Designing a minibinder against a DUF7674 protein

The target is a DUF7674 domain-containing protein from Actinomycetes, possibly just one domain of it. Its binding site spans several helices and a loop bearing serines and a tryptophan.

Target sequence: MGDWRTRASALLPELSAVVERESWSCHVFLSELWQLAAEAHRAGDDDVLGRVYGFAHWCFQQPEQFLANASVVSFYEHVFDEWELRDEVAPWLPAEVVDKVRPLWEWRWPAERLSEVDQLLGATPPPGRNAV

Starting binder, 89 residues: MTPEESLKEALKGVDTKEELEFIKEVFRDVGESKGLSPEKKFDKLINGLYILSQEGKLSIKAFEAMKDFLKENREDIEEVIELMLEVAN

Predicted structure:
Amino acid sequence: MGDWRTRASALLPELSAVVERESWSCHVFLSELWQLAAEAHRAGDDDVLGRVYGFAHWCFQQPEQFLANASVVSFYEHVFDEWELRDEVAPWLPAEVVDKVRPLWEWRWPAERLSEVDQLLGATPPPGRNAV
Amino acid sequence: MTPEESLKEALKGVDTKEELEFIKEVFRDVGESKGLSPEKKFDKLINGLYILSQEGKLSIKAFEAMKDFLKENREDIEEVIELMLEVAN
């Protein structure tokens, strides 16, 4: 059964200190994961991005509702919070994730932002659900 | 802002007594659990509230208000649980 800490340590050595110190809080780890993603987006670091989004998607796919839900509310809900990165973020989001997180965005955002995100997601095919 | 003031602000997002009772039930269940670190209680509170929202027992408005409240008061989770359980119906 997926011990997310073991997988995180293997896949994301950049966050090993977080895993060691925040071993009990997957929500905190997933928030830090988004910060790493934002840095990687600004740097154009596709290797880090592939590992970050791969880990988040692995969490989403777990049969354990706890981990799947944490990926939605602590990572995916927030990926458009740094609005200047939206063009970089959009291609990484699988359609199944968008379907799950969209009700949260609908509540948080004005219609203009939601419309722009819809346009980005329709114009930019995802890299593939299993590419990561 | 004190945890109590923060809670009062967050409760403006909770529109019905039924929603409040479901929130209190989640907080009670987590607070009665033994051997949980504050970090694990934080995680369980967020997940429990999100499950209520998925089940239609808690509006997304109320869930988001409570999630923000919990994140703001992560360092004081034990106090927050006690405060929540004292809220009058």
């Amino acid at each position: 059964m997926g011990d997310w800490r073991t997988r995180a340590s293997a896949l994301l050595p950049e966050l090993s200190a977080v895993v060691e110190r925040e071993s009990w809080s997957c929500h905190v780890f997933l928030s830090e994961l988004w910060q790493l993603a934002a840095e990687a987006h600004r740097a154009g670091d596709d290797d880090v991005l592939g590992r970050v989004y791969g880990f988040a998607h692995w969490c989403f796919q777990q049969p354990e509702q706890f981990l799947a839900n944490a990926s939605v509310v602590s990572f995916y809900e927030h990926v458009f919070d740094e609005w200047e990165l939206r063009d970089e973020v959009a291609p990484w989001l699988p359609a199944e994730v968008v379907d799950k997180v969209r009700p949260l965005w609908e509540w948080r955002w004005p219609a203009e932002r939601l419309s722009e995100v819809d346009q980005l997601l329709g114009a930019t095919p995802p890299p593939g659900r299993n590419a990561v | 802002m004190t945890p109590e003031e923060s809670l009062k602000e967050a409760l403006k997002g909770v529109d019905t007594k039924e929603e409040l009772e479901f929130i209190k039930e989640v907080f009670r269940d987590v607070g009665e659990s033994k051997g949980l670190s504050p970090e694990k209680k934080f995680d369980k509170l967020i997940n429990g509230l999100y499950i209520l929202s998925q089940e239609g027992k808690l509006s997304i408005k109320a869930f988001e208000a409570m999630k923000d409240f919990l994140k703001e008061n992560r360092e004081d989770i034990e106090e927050v649980i006690e405060l929540m359980l004292e809220v009058a119906n």

Every structure and binding outcome here is computed rather than measured. Swaps are made on the running best, initially the starting binder. Target residues are labelled as such, and all others belong to the binder.

1. Q: D43 hydrogen-bonds to target S25 and C26, and I46 rests against target H27. Does D43->Q with I46->N bind better or worse? A: Far worse, in the prediction. The mutant cannot be placed reliably. Lengthening the aspartate or making position 46 polar could each be responsible.

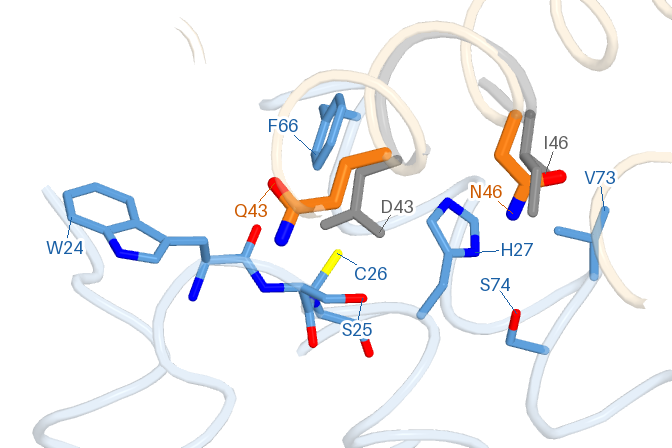
D43->Q and I46->N overlaid on the earlier pose near target S25, C26 and H27, with old side chains gray, new ones orange and target residues blue. Each close-up shows one of several predicted models, with close polar atoms joined by dashes; the text goes by what most predictions agree on, which may be fewer bonds.

2. Q: N47 hydrogen-bonds to target H27 and the target F66 backbone, while E64 forms a salt bridge with target R108. Do N47->Y and E64->D hold the target more firmly? A: No, much less firmly, as modelled. No dependable pose emerges. Tyrosine may crowd a polar spot, or aspartate may fall short of its partner.

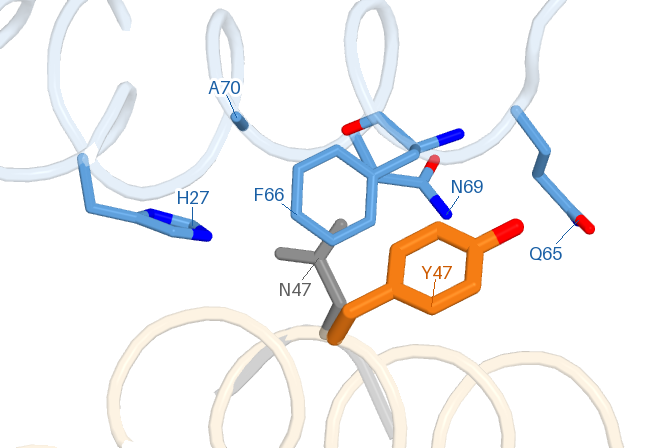
N47->Y overlaid on the earlier pose near target H27 and F66.

3. Q: N47 bridges target H27 and F66, and I60 lies against target P103, L104 and W107. What do N47->M and I60->H do to affinity? A: They lower predicted affinity sharply, leaving the pose uncertain. Methionine cannot reproduce the amide's hydrogen bonds, and histidine may be too polar for that hydrophobic patch.

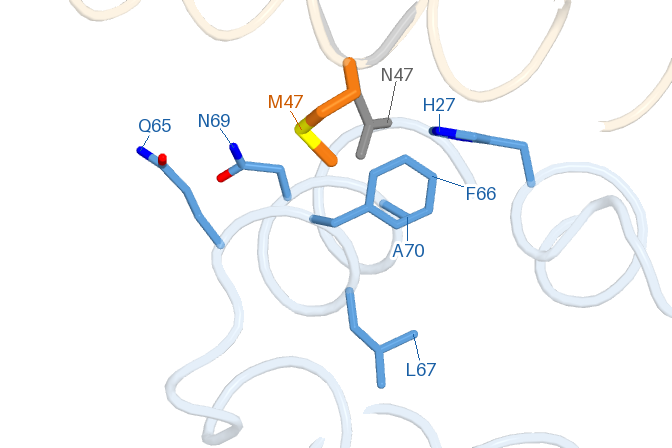
N47->M overlaid on the earlier pose near target H27, F66 and N69.

4. Q: Q54 hydrogen-bonds to target N69, and R74 touches target V28. Is binding better or worse with Q54->S and R74->W? A: Computed binding is far worse. Neither new residue keeps a contact. K71 gains a hydrogen bond to target S31, but N47 trades its bonds to target H27 and F66 for one to target N69, possibly a poor exchange.

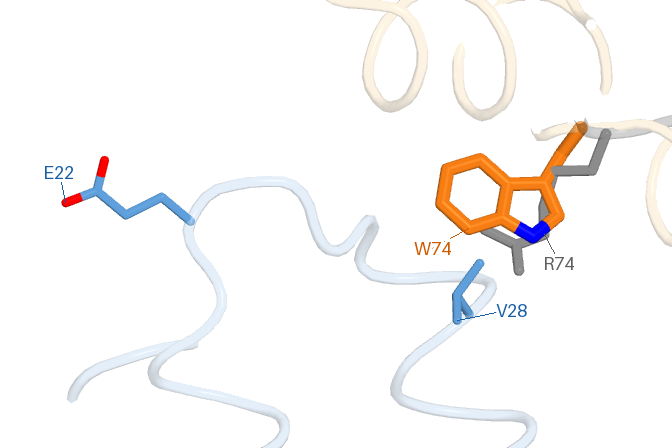
R74->W with target E22 and V28.

5. Q: F42 grazes target S25, H27 and V28, D43 bonds to target S25 and C26, and K67 engages target V73, E77 and H78. Do F42->Y, D43->E and K67->A tighten the hold? A: No, the predicted hold is much looser, with no trustworthy pose. Losing lysine's salt bridge and hydrogen bonds is one plausible cause among the three.

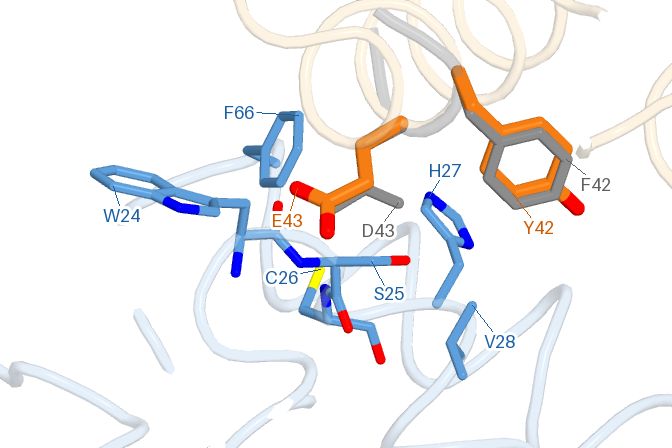
D43->E and F42->Y overlaid on the earlier pose near target S25, H27 and V28.

6. Q: K71 only brushes target H78. How does K71->A alone affect affinity? A: Predicted affinity falls steeply. Alanine makes no lasting contact, and N47 again shifts its hydrogen bonding from target H27 and F66 to target N69. A long side chain here may help seat the binder, although lysine's own contacts do not explain so large a loss.

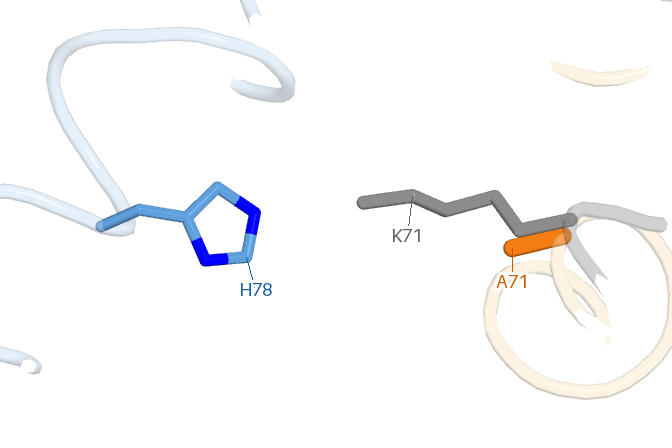
K71->A with target H78.

7. Q: F42 skims target S25, H27 and V28, while E75 sits in a loop without a target partner. Does F42->L with E75->D bind better or worse? A: Better; predicted binding improves, and this mutant becomes the running best. L42 makes only light contact and D75 none, but K71 now hydrogen-bonds to target S31 and S74, and K67 settles against target V73. The smaller leucine may let the helices seat more closely, though neither swap is tested alone.

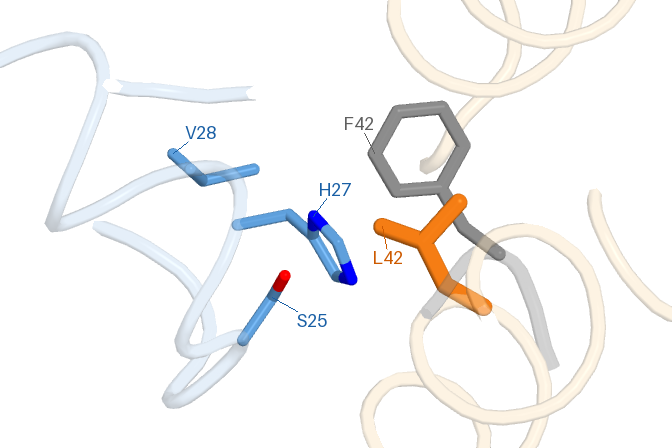
F42->L with target S25, H27 and V28.

8. Q: I46 meets target H27, I60 meets target L104 and W107, and K71 bonds to target S31 and S74. Do I46->L, I60->V and K71->R give a firmer grip? A: No, the modelled grip is far weaker. L46 and V60 keep the same partners and Y50 reaches target L104, but R71 loses the hydrogen bonds. That loss may contribute, as may subtler changes in shape.

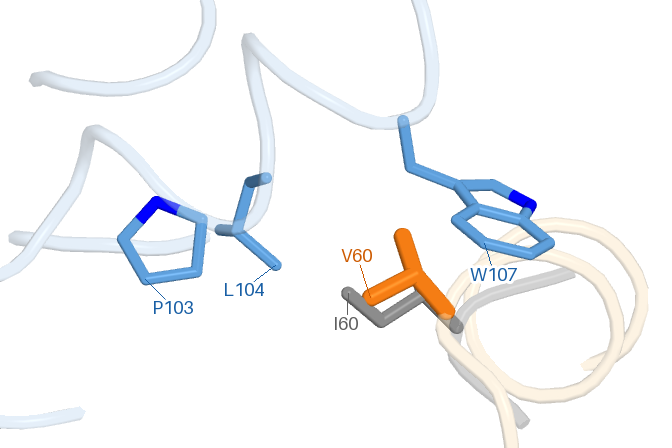
I60->V with target P103, L104 and W107.

9. Q: L42 lightly touches target S25 and V28, and I46 leans on target H27. What do L42->A and I46->E do to affinity? A: They greatly reduce computed affinity, and the pose is unresolved. Removing hydrophobic bulk while putting a charge at a packing position is probably costly.

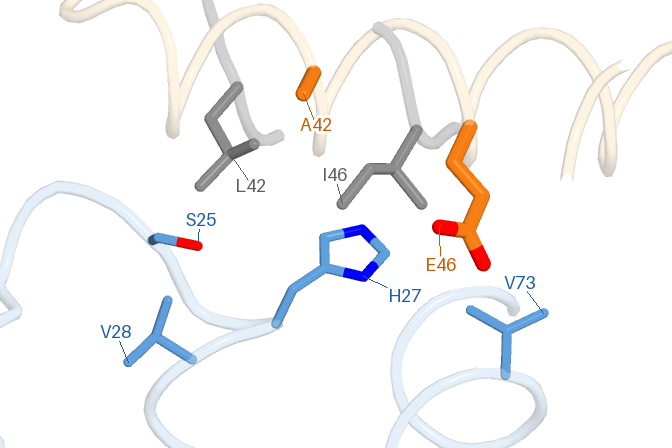
I46->E and L42->A with target S25, H27 and V28.

10. Q: I46 contacts target H27, E64 contacts target W107, and K71 bonds to target S31 and S74. Is binding better or worse with I46->L, E64->D and K71->F? A: Much worse, by prediction. L46 and F71 both lie against target H27, and D64 hydrogen-bonds to target W107. K67 now sits near the likewise positive target R108, so repulsion may offset the new contacts.

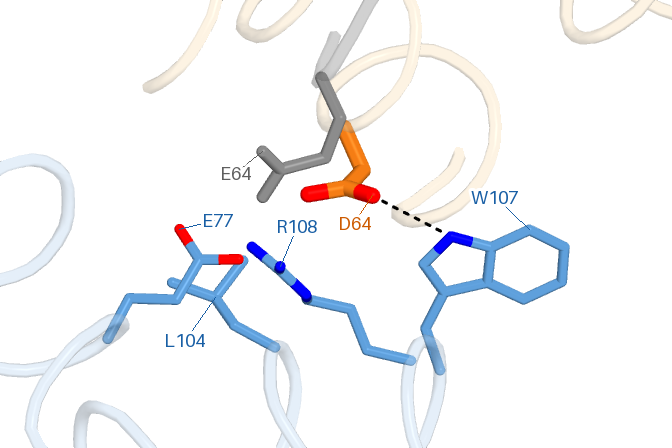
E64->D with target E77, W107 and R108.

11. Q: S33 and A88 lie in loops and L70 in a helix, none in regular contact with the target. Do S33->G, L70->K and A88->E make binding firmer? A: No, it is expected to be far weaker, with no reliable pose. Direct contacts do not explain this. Perhaps a charge at position 70 disturbs the binder's own packing.

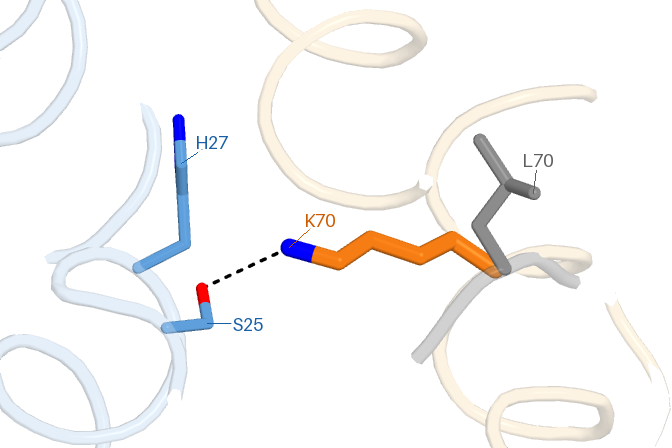
L70->K with target S25 and H27.

12. Q: D43 bonds to target S25 and C26, I60 touches target L104 and W107, and R74 touches target V28. How do D43->Y, I60->Y and R74->S change affinity? A: Predicted affinity drops heavily, and the mutant has no convincing placement. Either tyrosine may be too bulky for the space it inherits.

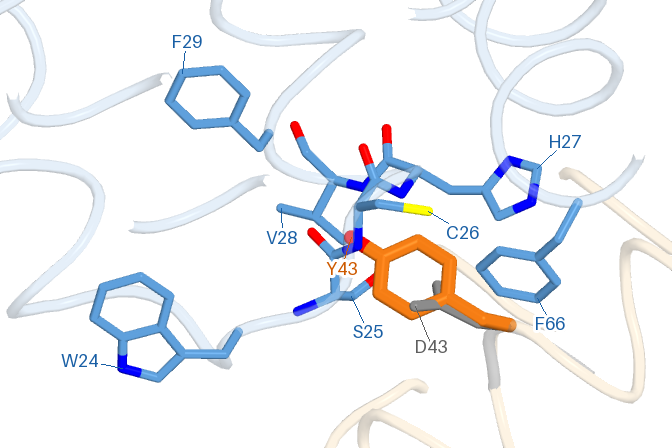
D43->Y overlaid on the earlier pose near target S25, C26 and F66.

13. Q: E39 lies along the target loop at S23, W24 and S25. Does E39->G bind better or worse? A: Better, as computed, and the swap joins the running best. G39 hardly touches the loop, but K40 gains a backbone-to-backbone hydrogen bond with target W24. Removing the side chain seems to let the two main chains approach.

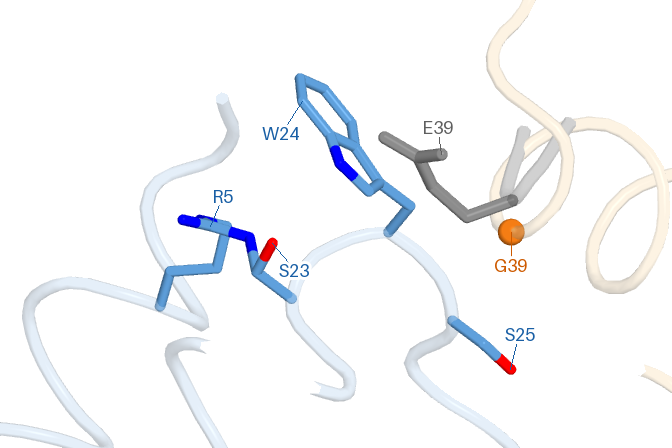
E39->G with target S23, W24 and S25.

14. Q: K40 bonds to the target W24 backbone, Y50 covers target N69, V73 and L104, and R74 meets target V28. Do K40->Q, Y50->R and R74->L secure the target more firmly? A: No, far less firmly in the prediction, and the pose is in doubt. Replacing an aromatic ring with a charge over a partly hydrophobic surface is a plausible cause.

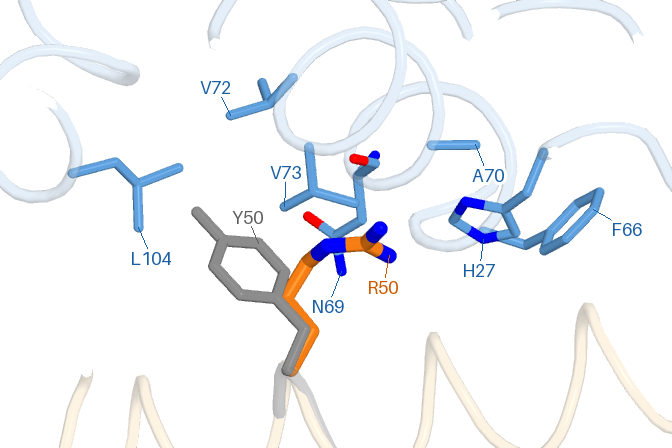
Y50->R overlaid on the earlier pose near target N69, V73 and L104.

15. Q: S37 grazes target W24, K40 bonds to that residue's backbone, and K71 bonds to target S31 and S74. What do S37->G, K40->R and K71->F do to affinity? A: They raise predicted affinity, and all three enter the running best. G37 makes no contact, R40 rests on target W24, and F71 spreads over target H27, V28 and S31. P38 gains contact with target S23, while R74 leaves target V28. Broader packing may outweigh the lost hydrogen bonds, but K71->F also appears in mutant 10 and cannot take the credit alone.

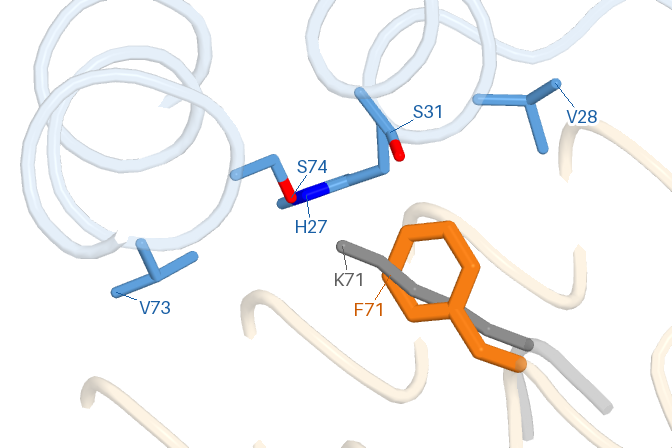
K71->F with target H27, V28 and S31.

16. Q: I46 sits against target H27. Is binding better or worse with I46->H? A: Modelled binding is far worse. H46 still touches target H27, but N47 switches its hydrogen bonding to target N69, R40 leaves target W24, and K67 nears target R108. Although F63 gains contact with target L104, the polar ring appears to unsettle the interface.

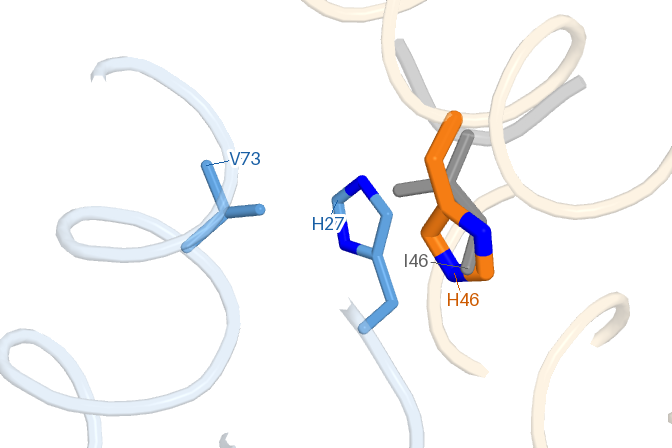
I46->H with target H27 and V73.

17. Q: Q54 brushes target N69 and K100, K61 lies on target W107, and F71 covers target H27, V28 and S31. Do Q54->D, K61->M and F71->H strengthen the hold? A: No, the predicted hold weakens greatly. D54 forms a salt bridge with target K100 and M61 keeps its partner. However, H71 loses target S31, P38 loses target S23, and N47 loses its bond to the target F66 backbone. These losses probably outweigh the new charge pair.

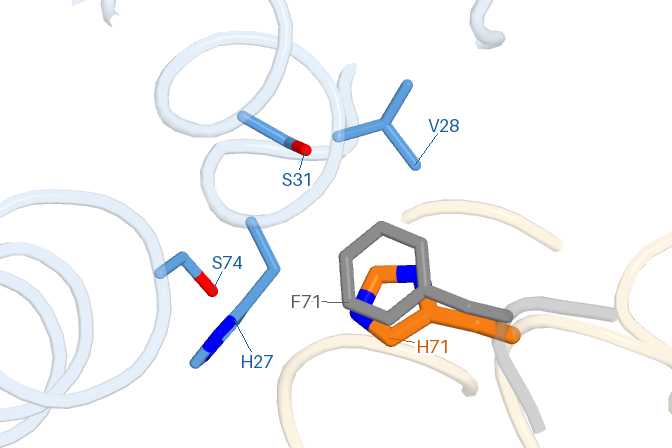
F71->H with target H27, V28 and S31.

The overall best is mutant 15, which carries S37->G, E39->G, K40->R, F42->L, K71->F and E75->D. It is predicted to bind far better than the starting binder, with a confidently modelled interface.

Final sequence: MTPEESLKEALKGVDTKEELEFIKEVFRDVGESKGLGPGRKLDKLINGLYILSQEGKLSIKAFEAMKDFLFENRDDIEEVIELMLEVAN

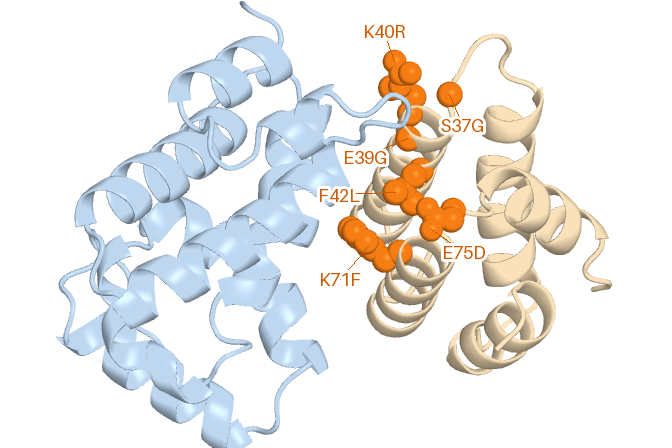
The final complex, with the target pale blue, the binder pale orange and side chains that differ from the start as orange spheres.

The predictions favor a binder organized around target H27. Short polar side chains supply the hydrogen bonds: D43 to target S25 and the backbone of target C26 and H27, and N47 to target H27 and the target F66 backbone. Hydrophobic I46 and aromatic F71 pack alongside. Farther along, Y50 and F63 cover target V73, I60 meets the target's P103, L104 and W107 patch, and positive K67 pairs with target E77. Near the target loop, the predictions favor glycine at 39, in a design that also has arginine at 40 and leucine at 42.

They disfavor histidine at 46 and alanine at 71, each tested alone. Combined swaps suggest, less certainly, avoiding larger residues at 43 and 47, polar or bulky ones at 60, new charges at 46, 50 and 70, and the loss of K67. Every mutant seen to pull N47 off the target F66 backbone is predicted to bind much more weakly.